User: The target is a DUF4351 domain-containing protein from Eubacteriales, possibly just one domain of it: MQSPIYQEWVKEERAEAEEKGRVEGRVETKQEDICKFLARRFGIDSAETQEKVQQLTNLEILDNVLTELFVANSLEEAQHVIKEGLNKYLQ

The starting binder is a nanobody: QVQLQESGGGLVQAGGSLRLSCAASGNTDGIFYMGWYRQAPGKERELVAGILDGGSALYADSVKGRFTISRDNAKNTVYLQMNSLKPEDTAVYYCAVRVPDPSGGGGSKEYWGQGTQVTVSS

The predicted pose of the binder on its target:
Amino acid sequence: MQSPIYQEWVKEERAEAEEKGRVEGRVETKQEDICKFLARRFGIDSAETQEKVQQLTNLEILDNVLTELFVANSLEEAQHVIKEGLNKYLQ
Amino acid sequence: QVQLQESGGGLVQAGGSLRLSCAASGNTDGIFYMGWYRQAPGKERELVAGILDGGSALYADSVKGRFTISRDNAKNTVYLQMNSLKPEDTAVYYCAVRVPDPSGGGGSKEYWGQGTQVTVSS
Repeated sequence: MQSPIYQEWVKEERAEAEEKGRVEGRVETKQEDICKFLARRFGIDSAETQEKVQQLTNLEILDNVLTELFVANSLEEAQHVIKEGLNKYLQ
Repeated sequence: QVQLQESGGGLVQAGGSLRLSCAASGNTDGIFYMGWYRQAPGKERELVAGILDGGSALYADSVKGRFTISRDNAKNTVYLQMNSLKPEDTAVYYCAVRVPDPSGGGGSKEYWGQGTQVTVSS
């Protein structure tokens, strides 16, 4: 029979893993939406751009990038939005 | 080639709710973005909420927690549920959609509705 301390530890670790998986799924969905939007709205469909977007793993940064992409009016503005998002993430 | 029919606007007391609808018809294949914008008298048009065909939605800070955007892909219809309305939400609300530009060149075409008035009295 496992000790009560071990059972508490396993329960806590499982809860952390479930939350981490939920957040990662939301990140992946937003990354995919950003890449699709770039391709459809601006014609940006390069592996380099996809790799840049995949580096953004913070939900707040992804939301801000998507918001700015919604209002961007040119390919140059869209590329600048991605670059600014990366600068914030890597700092 | 895309026609937008907006409905659901009107006059409501502060604290009340409205639900806007925007149905797209015509060449609706490829709609990848649907959104709501608003323009109050003397102000510039601003994004209220948008939703992508993958399901990602986003909201202006001023409406977060009060407004919900959703879409019915089978009907090509976007909805904006507006709760806890405030007098500063008074504006003409416009629906917009984007489709890929068939001419190429990496752009898209944007179509707009004629707008629906929302008036929130105190």

Where does it sit?

Model: On a mostly helical surface, with target Phe37, Leu66 and Phe70 forming a hydrophobic patch flanked by Asp33, Arg40 and Arg41. Binder Phe32, Tyr33, Leu47, Leu52 and Leu58 cover the patch, while binder Ser56 hydrogen-bonds to target Asp33 and binder Asp53 forms a salt bridge with target Arg40. Numbering is sequential along each chain, not by an antibody scheme. All structures and binding outcomes here are computer predictions, not measurements.

User: What does K109Y do in the first trial?

Model: Predicted binding is essentially unchanged. Neither lysine nor tyrosine at this CDR3 position keeps a steady contact with the target, so the starting design remains the current lead.

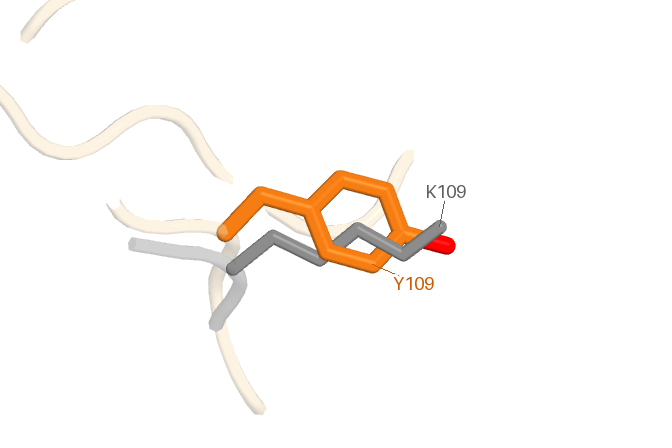
K109Y, with the old side chain gray and the new one orange; target residues, blue in these close-ups, are too distant to appear. In every panel, a dashed line is a polar contact in that particular model; only those that persist from model to model count as bonds in the text.

User: And Y33F, in CDR1?

Model: It ranks about level and is not kept. Binder Tyr33 touches target Phe37 and Phe70, whereas phenylalanine retains only Phe70. The hydroxyl appears dispensable.

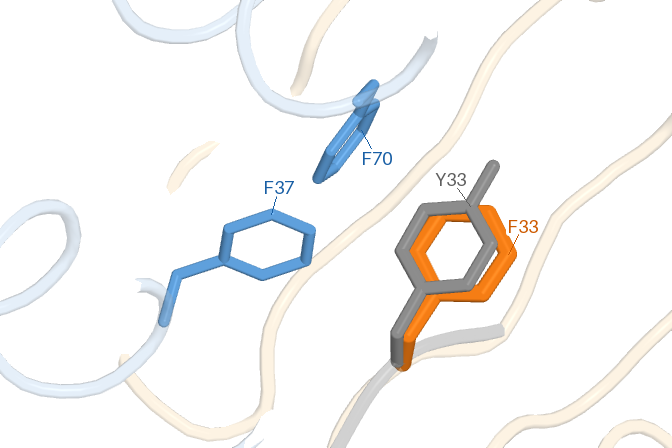
Y33F with target Phe37 and Phe70.

User: What about G106M+G107W, in CDR3?

Model: The calculation has no real preference, so both glycines stay. Methionine loses binder Gly106's backbone hydrogen bonds to target Phe42 and Gly43, but the new tryptophan rests against those residues, and binder Leu47 reaches target Val71. The changes may offset each other.

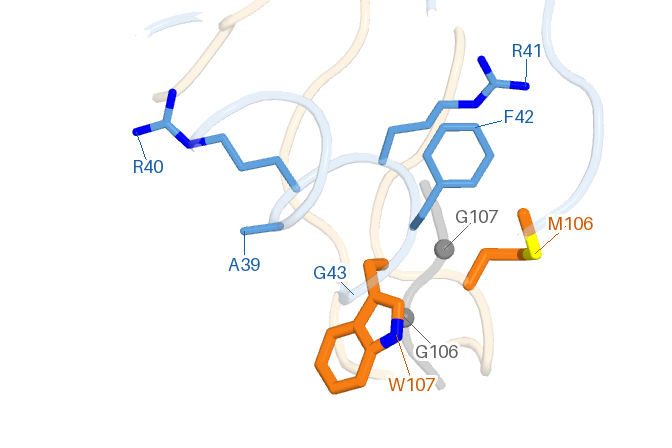
G106M+G107W with target Ala39, Arg40, Arg41, Phe42 and Gly43.

User: How does L52R+S108E fare?

Model: The modelled interaction gets weaker, and no reliable pose emerges. In CDR2, binder Leu52 lies against target Asp33, Phe37, Leu66 and Phe70; in CDR3, binder Ser108 touches target Arg41. Burying arginine in that greasy patch is a plausible cost, though either mutation could be responsible.

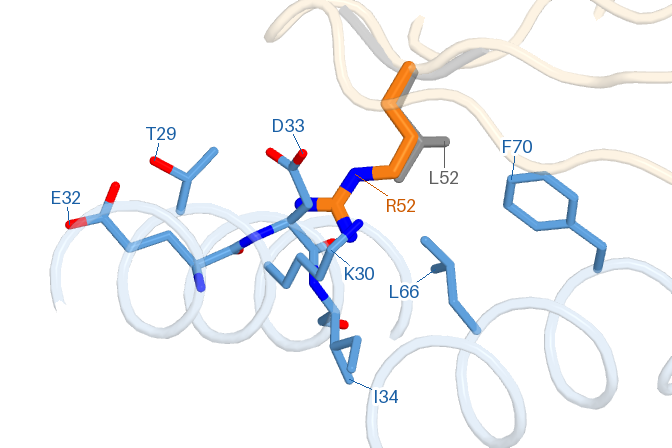
L52R, laid onto the earlier pose, with target residues including Asp33, Leu66 and Phe70.

User: What happens with F32Y+P100A?

Model: A predicted gain, making this the current lead. In CDR1, binder Tyr32 keeps phenylalanine's contacts with target Phe37 and Arg40 but drops Arg41. In CDR3, binder Ala100 meets target Arg40, where proline had no steady partner. Removing proline may free the loop, but this trial cannot divide the credit.

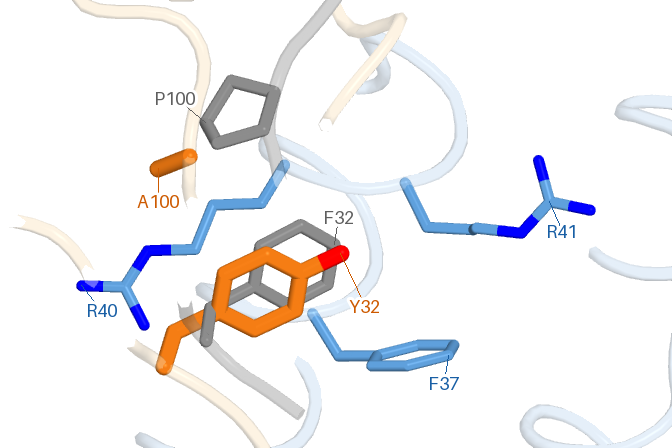
F32Y+P100A with target Phe37, Arg40 and Arg41.

User: And Y32E?

Model: It is disfavored by the calculation, which cannot place the binder with confidence. Glutamate might seem suited to the target's arginines, but it removes the ring lying against target Phe37 and Arg40. That flat surface probably matters more than complementary charge.

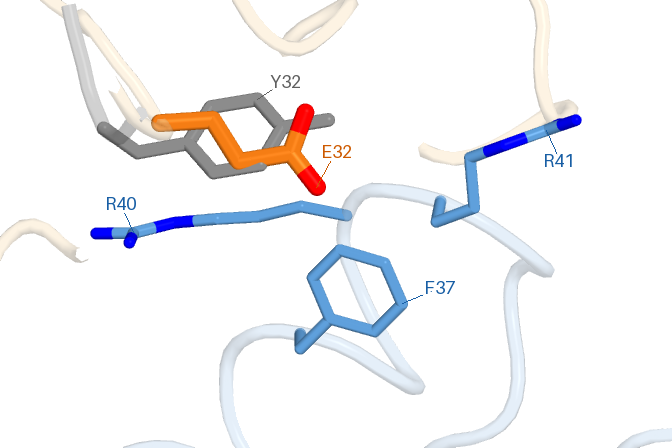
Y32E, laid onto the earlier pose, with target Phe37, Arg40 and Arg41.

User: What does G54K+G107E do?

Model: The pair is predicted to diminish binding and leaves the pose uncertain. Binder Gly54, in CDR2, grazes target Thr29 and Asp33, while Gly107 grazes target Arg40 and Arg41. Opposite charges nearby are evidently not enough. Lost loop flexibility could contribute, although position 107 accepted tryptophan in another pair.

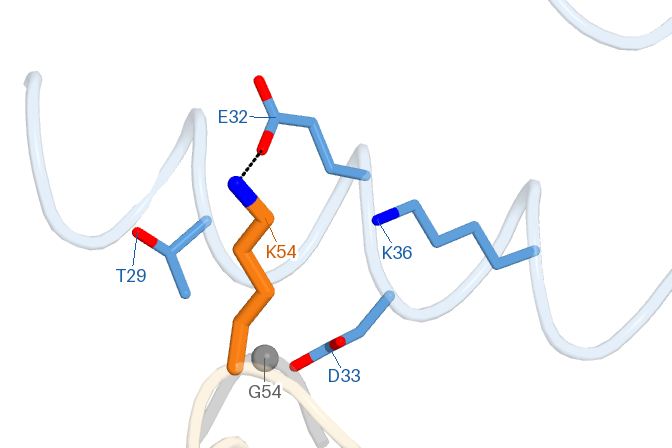
G54K with target Thr29, Glu32, Asp33 and Lys36.

User: How about G104L, in CDR3?

Model: It ranks lower. Binder Gly104 only brushes target Ala39, and leucine finds no lasting contact. So small a difference in contacts does not explain the result.

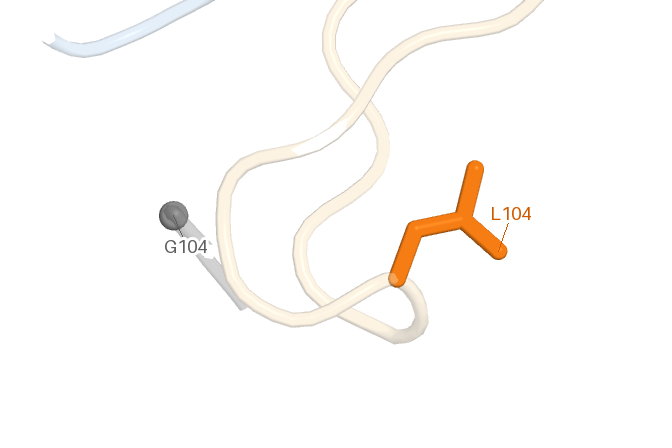
G104L, with the old binder laid onto the new pose and no target residue near enough to draw.

User: And R98M, also in CDR3?

Model: The modelled interaction gets stronger, and this becomes the current lead. Binder Arg98 touched target Phe70 but sat near the like charge of target Arg41. Methionine fits against Phe37 and Arg41, plausibly relieving repulsion while adding nonpolar contact.

Elsewhere, binder Tyr33 gains target Phe37, binder Leu47 gains target Thr67, and binder Tyr37 hydrogen-bonds to the backbone of target Phe70. Binder Ala100 leaves target Arg40, and binder Ser56 loses its backbone bond and packing with target Asp33.

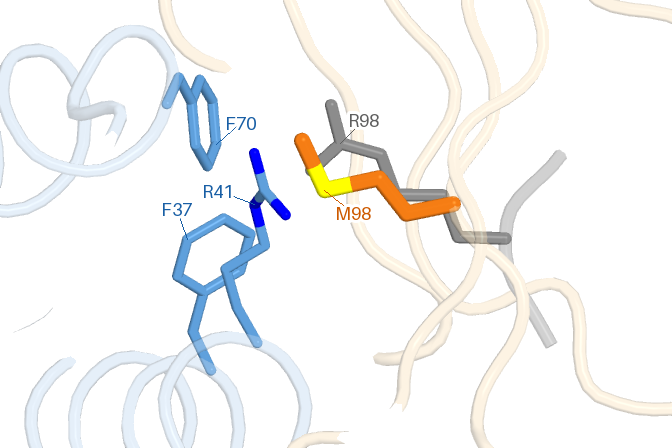
R98M with target Phe37, Arg41 and Phe70.

User: What about L52G+Y59R, in CDR2?

Model: A large predicted loss, with no dependable pose. Glycine removes the side chain covering target Asp33, Phe37, Leu66 and Phe70, whereas binder Tyr59 only skimmed target Thr67. A cavity at position 52 is the likelier cause, though the mutations are not separated.

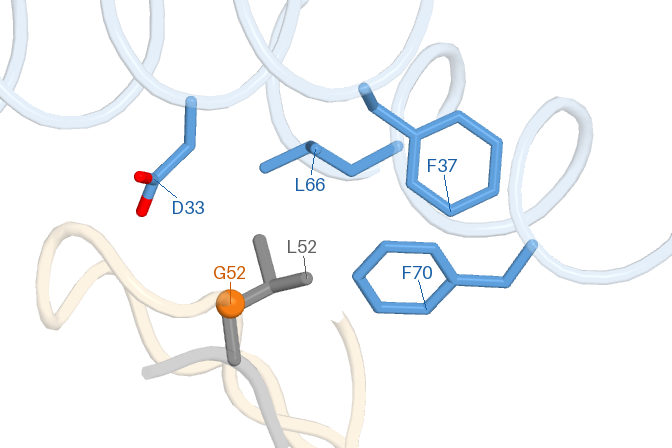
L52G with target Asp33, Phe37, Leu66 and Phe70.

User: How does M98L compare?

Model: It ranks far lower. Leucine keeps target Phe37 and Arg41 and adds Phe70, binder Ser56 recovers its Asp33 contacts, and binder Gly107 bonds to the backbone of target Arg41. However, binder Tyr33 loses target Phe37, binder Tyr37 loses its bond to target Phe70, and binder Leu58 loses target Asp63.

The contacts give no clear explanation. Removing the charge is apparently insufficient, and methionine's flexible, unbranched shape may fit better.

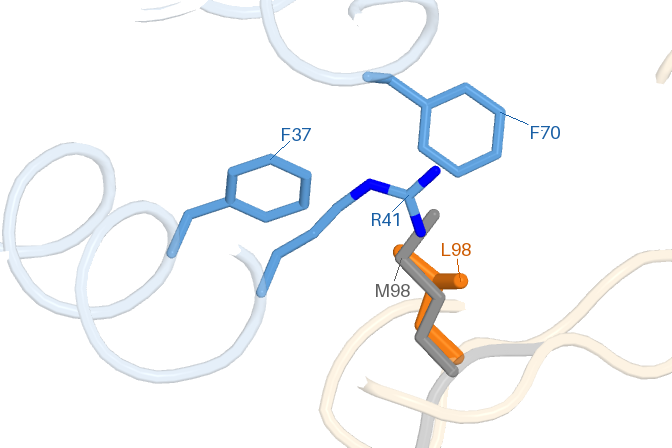
M98L with target Phe37, Arg41 and Phe70.

User: And S56F, in CDR2?

Model: The calculation strongly disfavors it and finds no trustworthy pose. Binder Ser56 hydrogen-bonds to target Asp33. Phenylalanine's side chain cannot do that, and probably crowds this polar edge.

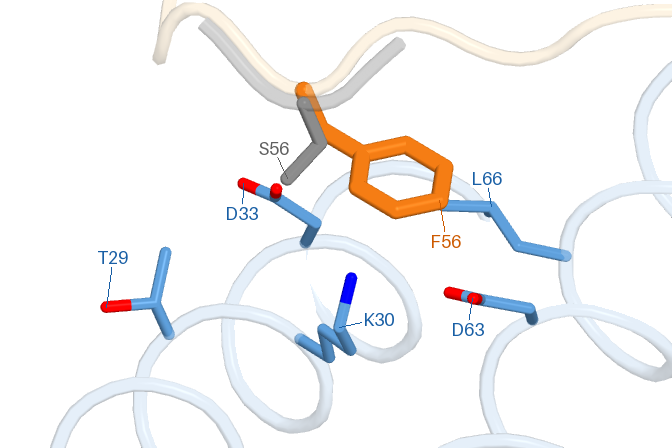
S56F with target Thr29, Lys30, Asp33, Asp63 and Leu66.

User: What does G50W do, in the same loop?

Model: The modelled interaction gets much weaker. Binder Gly50 scarcely meets target Phe70, and tryptophan does press against it. But binder Tyr37 loses its bond to that residue's backbone, binder Leu47 loses target Thr67, and binder Met98 loses target Phe37. The large ring may wedge the surfaces apart.

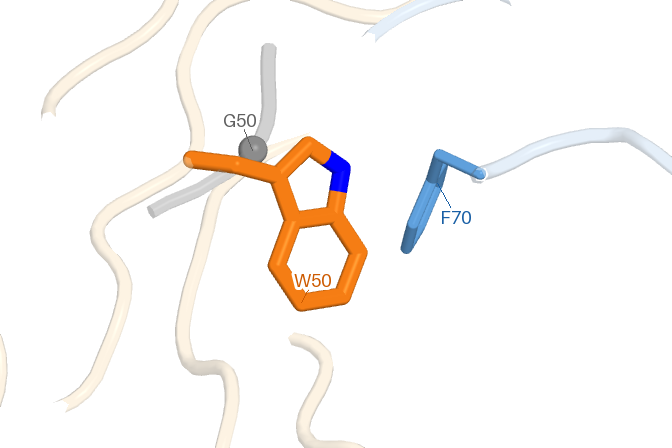
G50W with target Phe70.

User: And G50D?

Model: It is predicted to diminish binding sharply, with no convincing pose. Aspartate would put a charge beside target Phe70. Together with tryptophan, this suggests that glycine serves by leaving room for the target's ring.

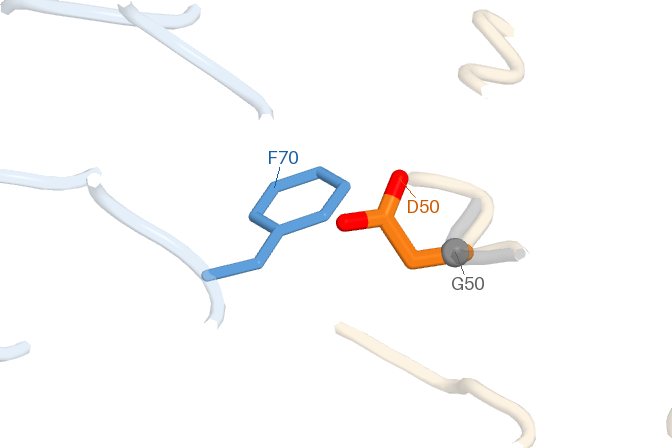
G50D, laid onto the earlier pose, with target Phe70.

User: What about the reversion Y32F?

Model: The ranking hardly moves, so tyrosine stays. Phenylalanine touches target Phe37 and Arg40 and adds Arg41, while binder Ser108 shifts its hydrogen bond from the Arg40 backbone to Arg41. Either ring seems adequate. This hints that P100A drove the earlier predicted gain, although the background now differs.

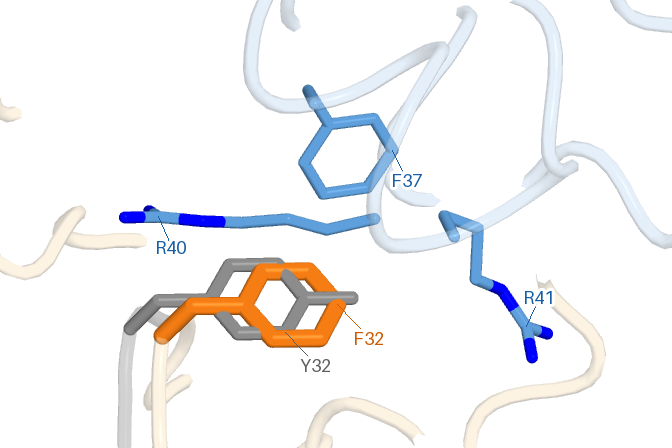
Y32F with target Phe37, Arg40 and Arg41.

User: How does L58A fare, in CDR2?

Model: It is predicted to boost binding greatly and becomes the current lead. Binder Leu58 touched target Asp63, Leu66, Thr67 and Phe70; alanine touches only Leu66. Meanwhile binder Ser56 regains its backbone hydrogen bond and packing with target Asp33. Leucine may have been propping the loop away from its best fit.

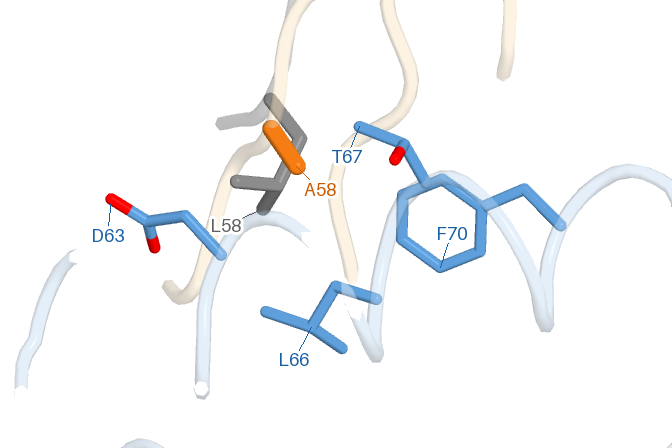
L58A with target Asp63, Leu66, Thr67 and Phe70.

User: And A58G?

Model: The prediction is about the same, so alanine stays. Glycine only brushes target Leu66, Thr67 and Phe70. Binder Tyr59 gains a backbone hydrogen bond to target Thr67, while binder Leu47 loses Thr67 and binder Tyr37 loses its bond to target Phe70. Smallness seems to matter more than the methyl group.

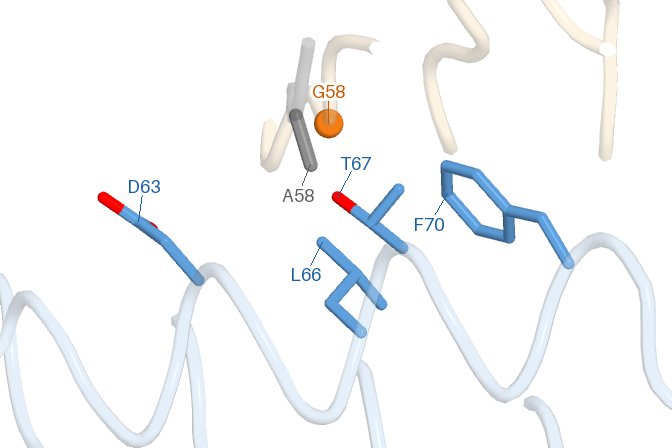
A58G with target Asp63, Leu66, Thr67 and Phe70.

User: What does L52V do?

Model: It ranks alongside the current lead and is not adopted. Valine keeps target Asp33 and Phe70 but lets go of Phe37, while binder Ala58 picks up target Thr67 and Phe70. A shorter hydrophobic side chain appears tolerable.

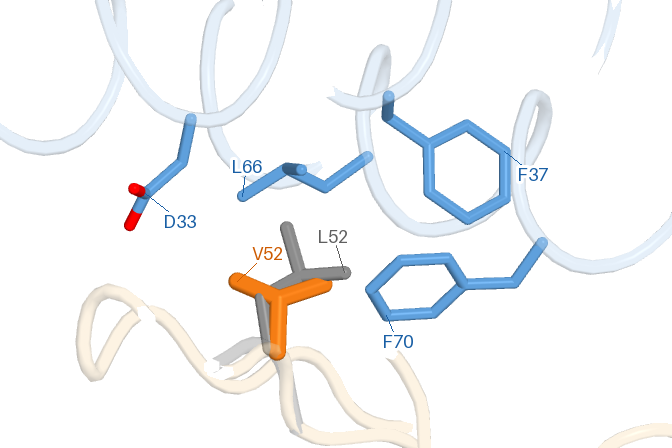
L52V with target Asp33, Phe37, Leu66 and Phe70.

User: Which design comes out best?

Model: The one carrying F32Y+L58A+R98M+P100A, which ranks far above the start and has a confidently predicted interface.

Its sequence is: QVQLQESGGGLVQAGGSLRLSCAASGNTDGIYYMGWYRQAPGKERELVAGILDGGSAAYADSVKGRFTISRDNAKNTVYLQMNSLKPEDTAVYYCAVMVADPSGGGGSKEYWGQGTQVTVSS

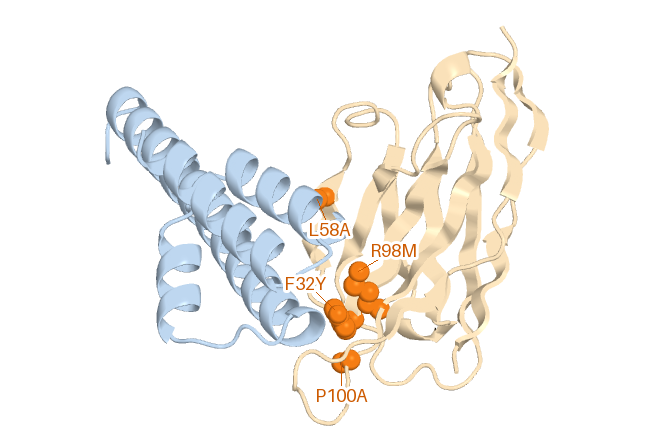
The whole final complex, with the target pale blue, the binder pale orange and the side chains that differ from the start as orange spheres.

User: What does this target want from a binder?

Model: The predictions favor close, uncharged cover over target Phe37 and Phe70. On the binder, that means aromatic rings at 32 and 33, leucine or valine at 52, and methionine at 98 rather than arginine or leucine. They also favor room nearby, with glycine at 50 and alanine or glycine at 58. Alanine at 100 may help, but is never tried alone.

Around this core, the best model has polar anchors: binder Ser56 to target Asp33, Asp53 to target Arg40, Glu110 to target Arg41, and Tyr37 and Ser108 to the target backbone. Of these, only Ser56 is mutated on its own.

The calculation disfavors bulk at binder positions 50, 56 and 58, glutamate at 32, aspartate at 50 and leucine at 104. Arginine or glycine at 52 also looks risky, on evidence from paired mutations. Extra contacts alone do not promise a predicted gain, and a smaller side chain can do better when it lets its neighbors settle.